Researcher: The target is an addiction module antidote protein from Cupriavidus, possibly a single domain of it: MKISELKEFDAAEVLTDDESILHYLKLAFEEGNPREIQGALGAVVRARGLTALARDPDIEREALYIALSRDGNPDFATIMKVIGALGIKLVPAVA

The starting design is a 64-residue minibinder: MSREQMRIIARVRRVSRERDLEEIEEIIEETEELRERSTDPDDRQFYLALISHFYYLRRIAESQ

In silico complex, binder last:
């Protein structure tokens, strides 16, 4: 029996382009659930890998993985660093 | 992993390759319904990522 055929599907595997990533984050923010937003940012960081985040020398990949993990509790400054490193700008809108 | 999740994952490769607009619309609706019924945050995140990917595929198919 081959166990390797039971591979889990990671959300990061379908986030292959910037348009999908931006749309994914937009949907997560529209829901407004903080845990889901944190999880979405974690998946995007995993999907983009180190190359996308290497443009910001103040960002440590391992620290981001830990902060955005299931057990992480990132502060707002960390969240904004991730968003900025992804080239995304948050703009408030009336619901 | 639920039987419904496995069914959707099995379809992802075919939908990505064939880009049939009707099938893309169907899988979006099915995935949205699964997400609304789910209470597990990890499952909800998984479905949301799939929905975003399918919207991207829809835009590509519509631009052909």
């Amino acid at each position: 029996m081959k166990i390797s055929e039971l591979k889990e599907f990671d959300a990061a595997e379908v986030l292959t382009d910037d348009e999908s990533i931006l749309h994914y984050l937009k949907l997560a923010f529209e829901e407004g659930n903080p845990r889901e937003i944190q999880g979405a940012l974690g998946a995007v960081v995993r999907a983009r890998g180190l190359t996308a985040l290497a443009r910001d020398p103040d960002i440590e990949r391992e620290a981001l993985y830990i902060a955005l993990s299931r057990d992480g509790n990132p502060d707002f400054a960390t969240i904004m660093k991730v968003i900025g490193a992804l080239g995304i700008k948050l703009v408030p809108a009336v619901a | 992993m639920s039987r419904e999740q496995m069914r959707i994952i099995a379809r992802v490769r075919r939908v990505s390759r064939e880009r049939d607009l009707e099938e893309i619309e169907e899988i979006i609706e099915e995935t949205e319904e699964l997400r609304e019924r789910s209470t597990d945050p990890d499952d909800r995140q998984f479905y949301l990522a799939l929905i975003s990917h399918f919207y991207y595929l829809r835009r590509i198919a519509e631009s052909q």

What is the site like?

Modeller: It is largely helical, with loops alongside, and mixes hydrophobic side chains with charged ones, many acidic. The starting binder has three helices and no reliable placement on it. All structures and outcomes here are computed predictions, plausible but unconfirmed by measurement. Each candidate carries one substitution in the binder and is compared with the parent sequence, the best design up to that point.

Researcher: What does Gln5Tyr do in the first helix?

Modeller: With the parent unplaced, Gln5 has no known partner. The predicted effect is neutral. The binder still finds no dependable pose with the aromatic ring, and Gln5 stays.

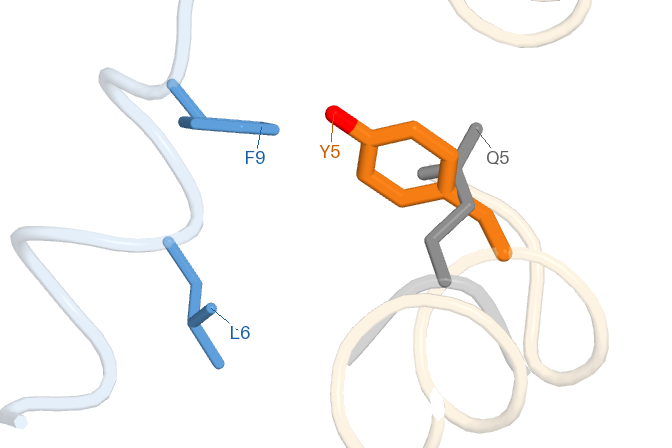
Gln5Tyr near target Leu6 and Phe9, with the old side chain gray, the new one orange and target residues blue. In every panel, a dashed line is a polar contact in that particular model; the text counts only contacts that most of the models share.

Researcher: And Ser52Pro, in the third helix?

Modeller: Ser52 has no assignable contacts either. The substitution is expected neither to help nor to hurt, and it is dropped. Proline usually strains a helix, but with both versions unplaced, the comparison says little about that.

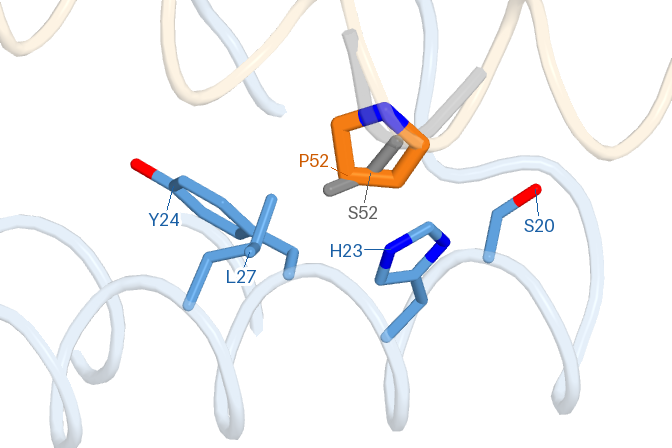
Ser52Pro with target Ser20, His23, Tyr24 and Leu27.

Researcher: What about Arg59Lys, further along that helix?

Modeller: What Arg59 touches is likewise unknown. No real change is predicted. Exchanging one long, positive side chain for another leaves the pose unresolved, so arginine remains.

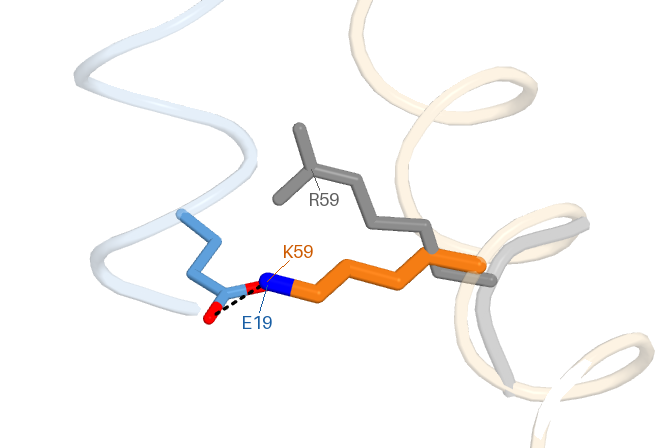
Arg59Lys beside target Glu19.

Researcher: How does Ile9Leu fare?

Modeller: Ile9, in the first helix, has no established partner. The predicted effect is again neutral. Leucine rearranges the same hydrophobic bulk without settling the binder anywhere, and the parent sequence stands.

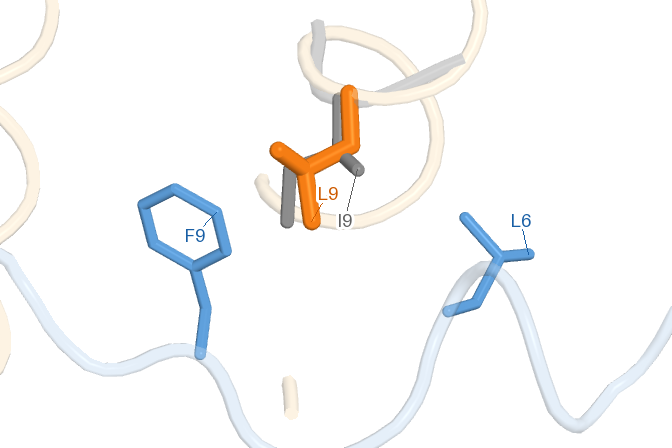
Ile9Leu near target Leu6 and Phe9.

Researcher: What happens with Phe46Ile?

Modeller: Phe46 sits early in the third helix, with no contacts that can be trusted. This substitution is expected to help. The binder now takes a defined pose, with Ile46 against target Phe9. A more compact hydrophobic side chain may let the helix settle where a ring does not. This becomes the parent sequence.

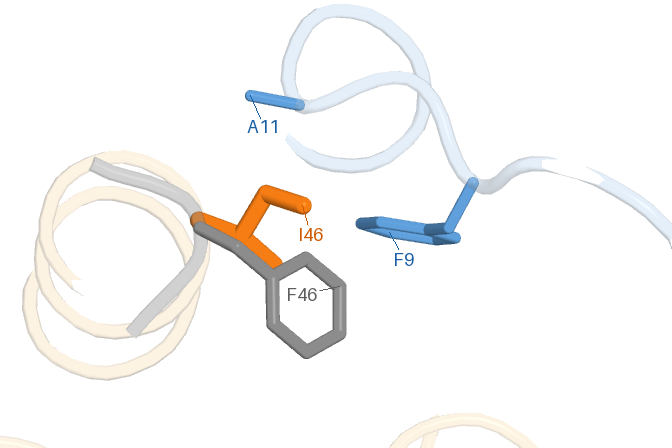
Phe46Ile with target Phe9 and Ala11.

Researcher: What does Ile9Val do on that background?

Modeller: Binder Ile9 now rests on target Phe9. The prediction is essentially unchanged. Valine keeps that contact, and binder Met6 picks up target Ile3. Either branched side chain seems adequate here, and Ile9 is retained.

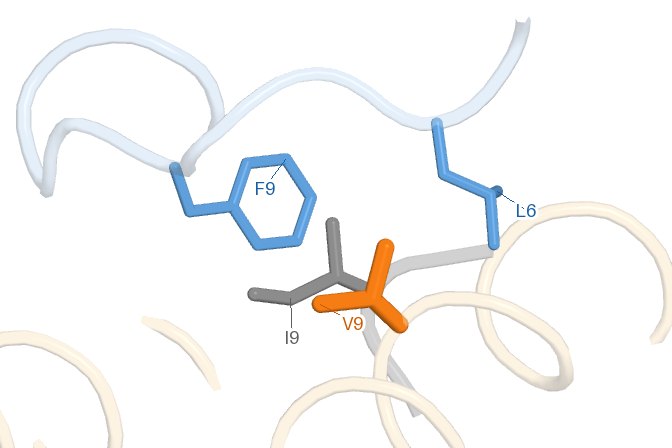
Ile9Val beside target Leu6 and Phe9.

Researcher: And Arg44Ser, near the start of the third helix?

Modeller: Arg44 forms salt bridges with target Glu31 and Glu36. The predicted effect is neutral. Serine touches and hydrogen-bonds to Glu36, while binder Arg35 loses its bridge to that glutamate and binder Arg13 gains one to target Glu13. These changes may offset each other, or the original bridges may contribute little. Arg44 stays.

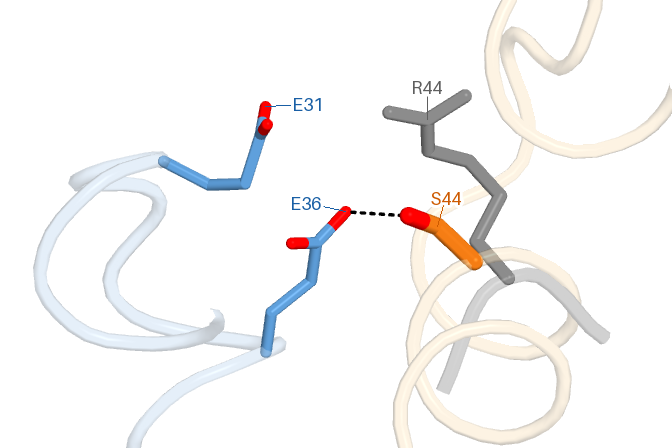
Arg44Ser with target Glu31 and Glu36.

Researcher: What comes of Tyr55Trp?

Modeller: Tyr55, late in the third helix, lies against target His23. The predicted effect is strongly positive. Tryptophan covers both His23 and Glu19, although binder Arg59 stops packing on the latter. Binder Tyr56 gains a hydrogen bond to target Asp17, the backbone of binder Gln45 gains one to target Tyr24, and binder Arg13 pairs with target Glu13. The broader ring probably seats the whole helix better. Trp55 joins Ile46 in the parent sequence.

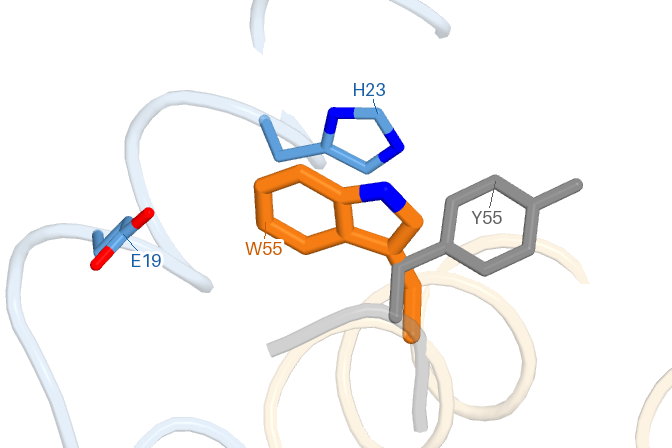
Tyr55Trp against target Glu19 and His23.

Researcher: How about Ser52Lys?

Modeller: Ser52 now sits against target Tyr24, midway along the binder's third helix. Lysine is expected to hurt badly. The binder no longer has a reliable pose, likely because a long, charged side chain cannot fit where the helices approach closely. Serine is kept.

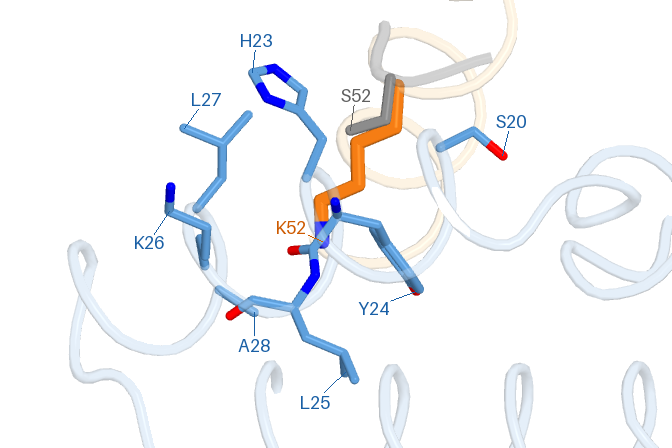
Ser52Lys laid onto the parent's pose, with target Ser20, His23, Tyr24 and Leu27 among the residues shown.

Researcher: What does Tyr56Gln do, one turn along?

Modeller: Tyr56 hydrogen-bonds to target Asp17 and lies across Asp17, Glu19 and Ser20. The predicted effect is negative. Glutamine holds only Ser20, and binder Trp55 loses target Glu19. New contacts from the binder's first helix do not compensate. The tyrosine, which stays, seems to supply both a flat packing surface and a well-placed hydroxyl.

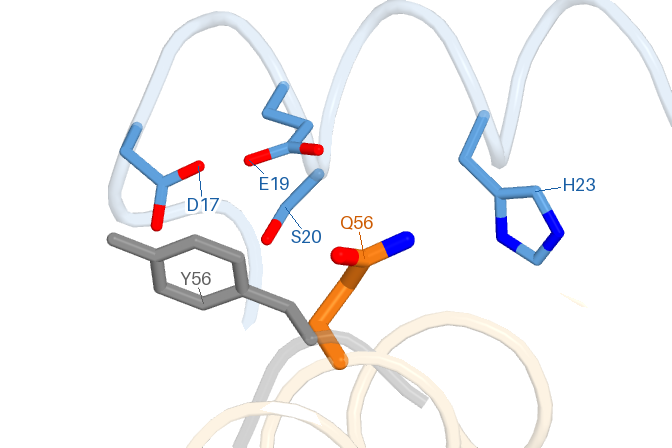
Tyr56Gln with target Asp17, Glu19, Ser20 and His23.

Researcher: And Ala49Val?

Modeller: Ala49, in the third helix, touches target Tyr24. Valine is expected to hurt. It reaches target Phe9 and Leu15 as well as Tyr24, but binder Gln45 loses its backbone hydrogen bond to Tyr24, and binder Leu50 leaves target Val14. The extra bulk may shift the helix, so that local gains cost its neighbours their fit. Alanine remains.

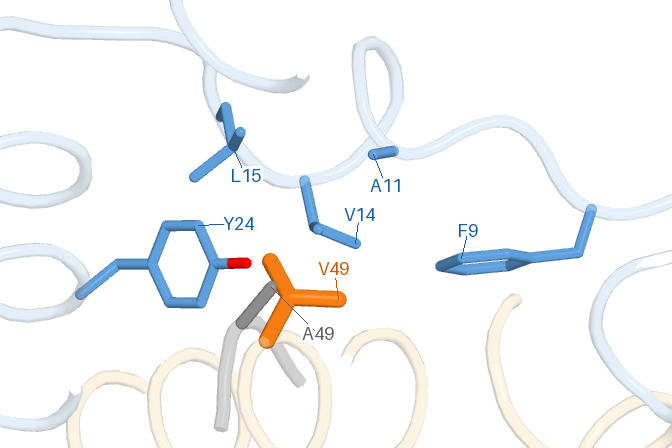
Ala49Val among target Phe9, Ala11, Val14, Leu15 and Tyr24.

Researcher: What is predicted for Gln45Ser?

Modeller: Gln45 hydrogen-bonds to target Tyr24 through both backbone and side chain, and packs against target Glu36 and Gly39. The predicted effect is negative, so the parent is unchanged. Serine preserves the hydrogen bonds but loses that packing, and binder Leu50 comes off target Val14. This suggests that glutamine's length matters along with its polarity.

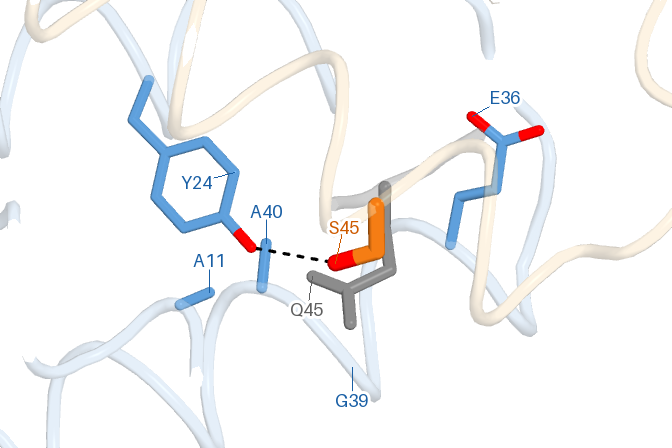
Gln45Ser with target Ala11, Tyr24, Glu36, Gly39 and Ala40.

Researcher: What does Gln5Tyr do in the present parent?

Modeller: Gln5 makes no consistent contact with the target. This time tyrosine is expected to help. It lies on target Met1, Lys2 and Ile3. Binder Met6 gains target Leu6 and Glu8, and binder Arg13 hydrogen-bonds to the Glu8 backbone, while binder Ile46 leaves target Phe9. The ring probably anchors the first helix against the target's N-terminus, a benefit that may require an already placed binder, given the earlier neutral result. Tyr5 enters the parent sequence.

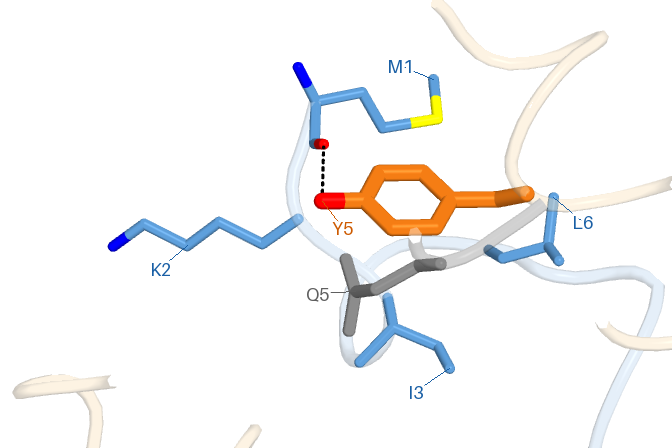
Gln5Tyr with target Met1, Lys2, Ile3 and Leu6.

Researcher: How does Ser52Ala compare?

Modeller: Ser52 still rests on target Tyr24. Alanine has a negative predicted effect and is not kept. It touches target His23 as well as Tyr24, while binder Tyr5 loses target Ile3, and binder Met6 and Arg13 lose target Glu8. Smallness alone apparently does not suffice. The hydroxyl may matter, but the local contacts do not explain the result.

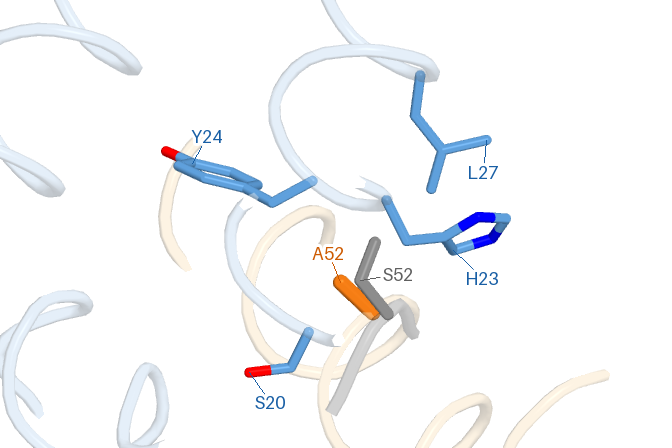
Ser52Ala beside target Ser20, His23, Tyr24 and Leu27.

Researcher: What about Gln45Glu?

Modeller: Gln45 has the same hydrogen bonds to target Tyr24 and packing on Glu36 and Gly39. Glutamate is expected to hurt. It gives up all of these, instead touching target Ala11 and forming a salt bridge with target Arg46, and binder Tyr5 loses target Lys2 and Ile3. A negative charge may be unwelcome beside Glu36. Glutamine stays, apparently offering reach without charge.

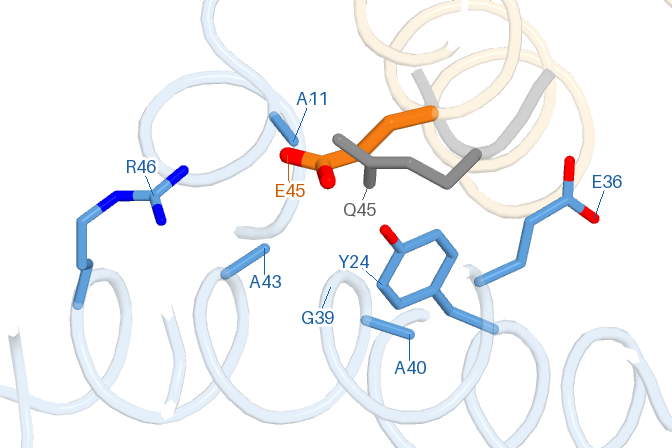
Gln45Glu with nearby target residues including Ala11, Tyr24, Glu36, Gly39 and Arg46.

Researcher: And Leu48Gln?

Modeller: Leu48, in the third helix, nestles against target Tyr24, Leu27 and Ala28. The predicted effect is strongly negative. Glutamine retains only Tyr24, and binder Arg13 loses its bonds to target Glu8 and Glu13. A polar amide is probably costly to bury on this hydrophobic patch, so leucine is retained.

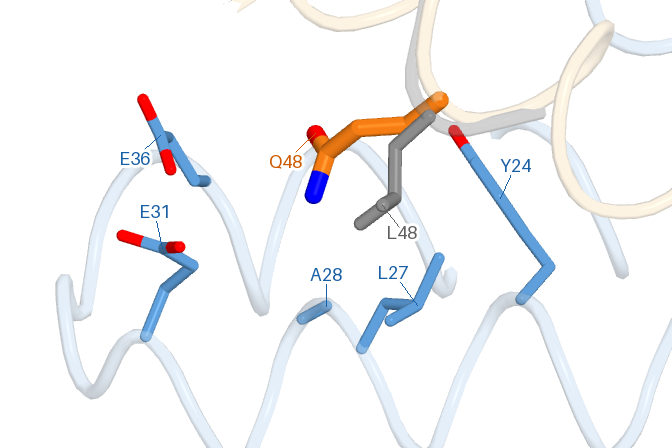
Leu48Gln with target Tyr24, Leu27, Ala28, Glu31 and Glu36.

Researcher: What happens with Trp55Arg?

Modeller: Trp55 spans target Glu19 and His23. Arginine is expected to hurt a great deal. It leaves both and only grazes target Leu27, forming no salt bridge with Glu19. Taken with the tyrosine comparison, this suggests that the spot rewards a broad aromatic surface more than a complementary charge. Tryptophan stays.

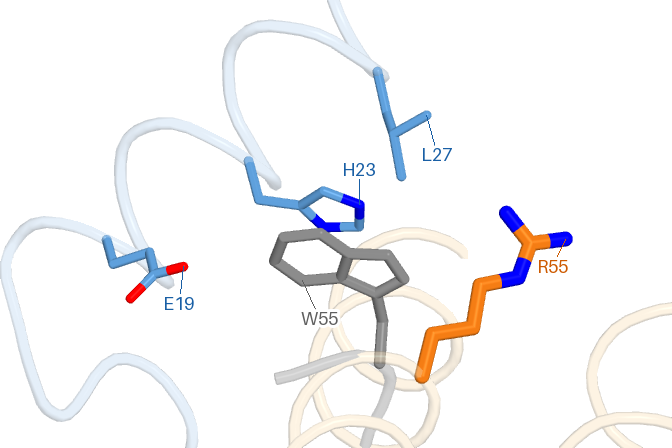
Trp55Arg near target Glu19, His23 and Leu27.

Researcher: How does Ile46Tyr fare?

Modeller: In this parent, Ile46 packs against target Ile3 and Ser4. The predicted effect is negative, and isoleucine is kept. Tyrosine lies on target Phe9 and Asp10 instead, while binder Tyr5 loses target Lys2 and binder Met6 loses target Leu6 and Glu8. As with phenylalanine, a ring here seems to fit less well than a compact branched side chain.

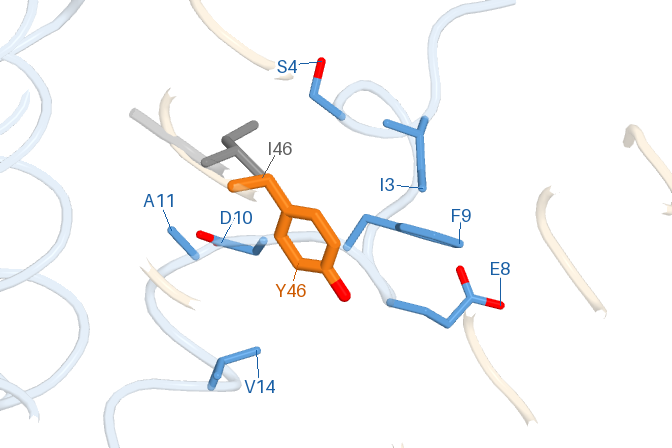
Ile46Tyr with surrounding target residues including Ile3, Ser4, Phe9 and Asp10.

Researcher: Which design comes out best overall?

Modeller: The one carrying Gln5Tyr, Phe46Ile and Tyr55Trp, which has a confident modelled interface and is predicted to be far better than the start: MSREYMRIIARVRRVSRERDLEEIEEIIEETEELRERSTDPDDRQIYLALISHFWYLRRIAESQ

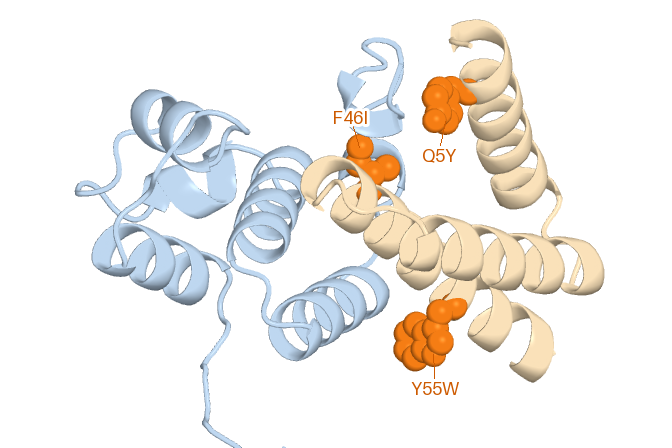
The final complex, with the target pale blue, the binder pale orange and the side chains that differ from the start as orange spheres.

Researcher: So what does this target want from a binder?

Modeller: The predictions favor a helix fitted closely against target Tyr24. On the binder, that means hydrophobic Leu48 on Tyr24, Leu27 and Ala28, little Ala49 and Ser52 beside Tyr24, and a long, neutral Gln45 that hydrogen-bonds to it while reaching Glu36 and Gly39.

Further along, they favor aromatic side chains: Trp55 over target Glu19 and His23, and Tyr56 bonding to target Asp17. At the target's N-terminus, compact Ile46 and aromatic Tyr5 suit the surface around Ile3. Binder position 9 accepts isoleucine or valine against target Phe9, and position 44 tolerates serine despite the lost salt bridges.

They disfavor added bulk at binder positions 49 and 52, alanine at 52, the rings tried at 46, a short or acidic residue at 45, and glutamine at 48 or 56. Arginine at 55 is also one to avoid: even on this acidic target, a nearby opposite charge is not predicted to make up for lost packing.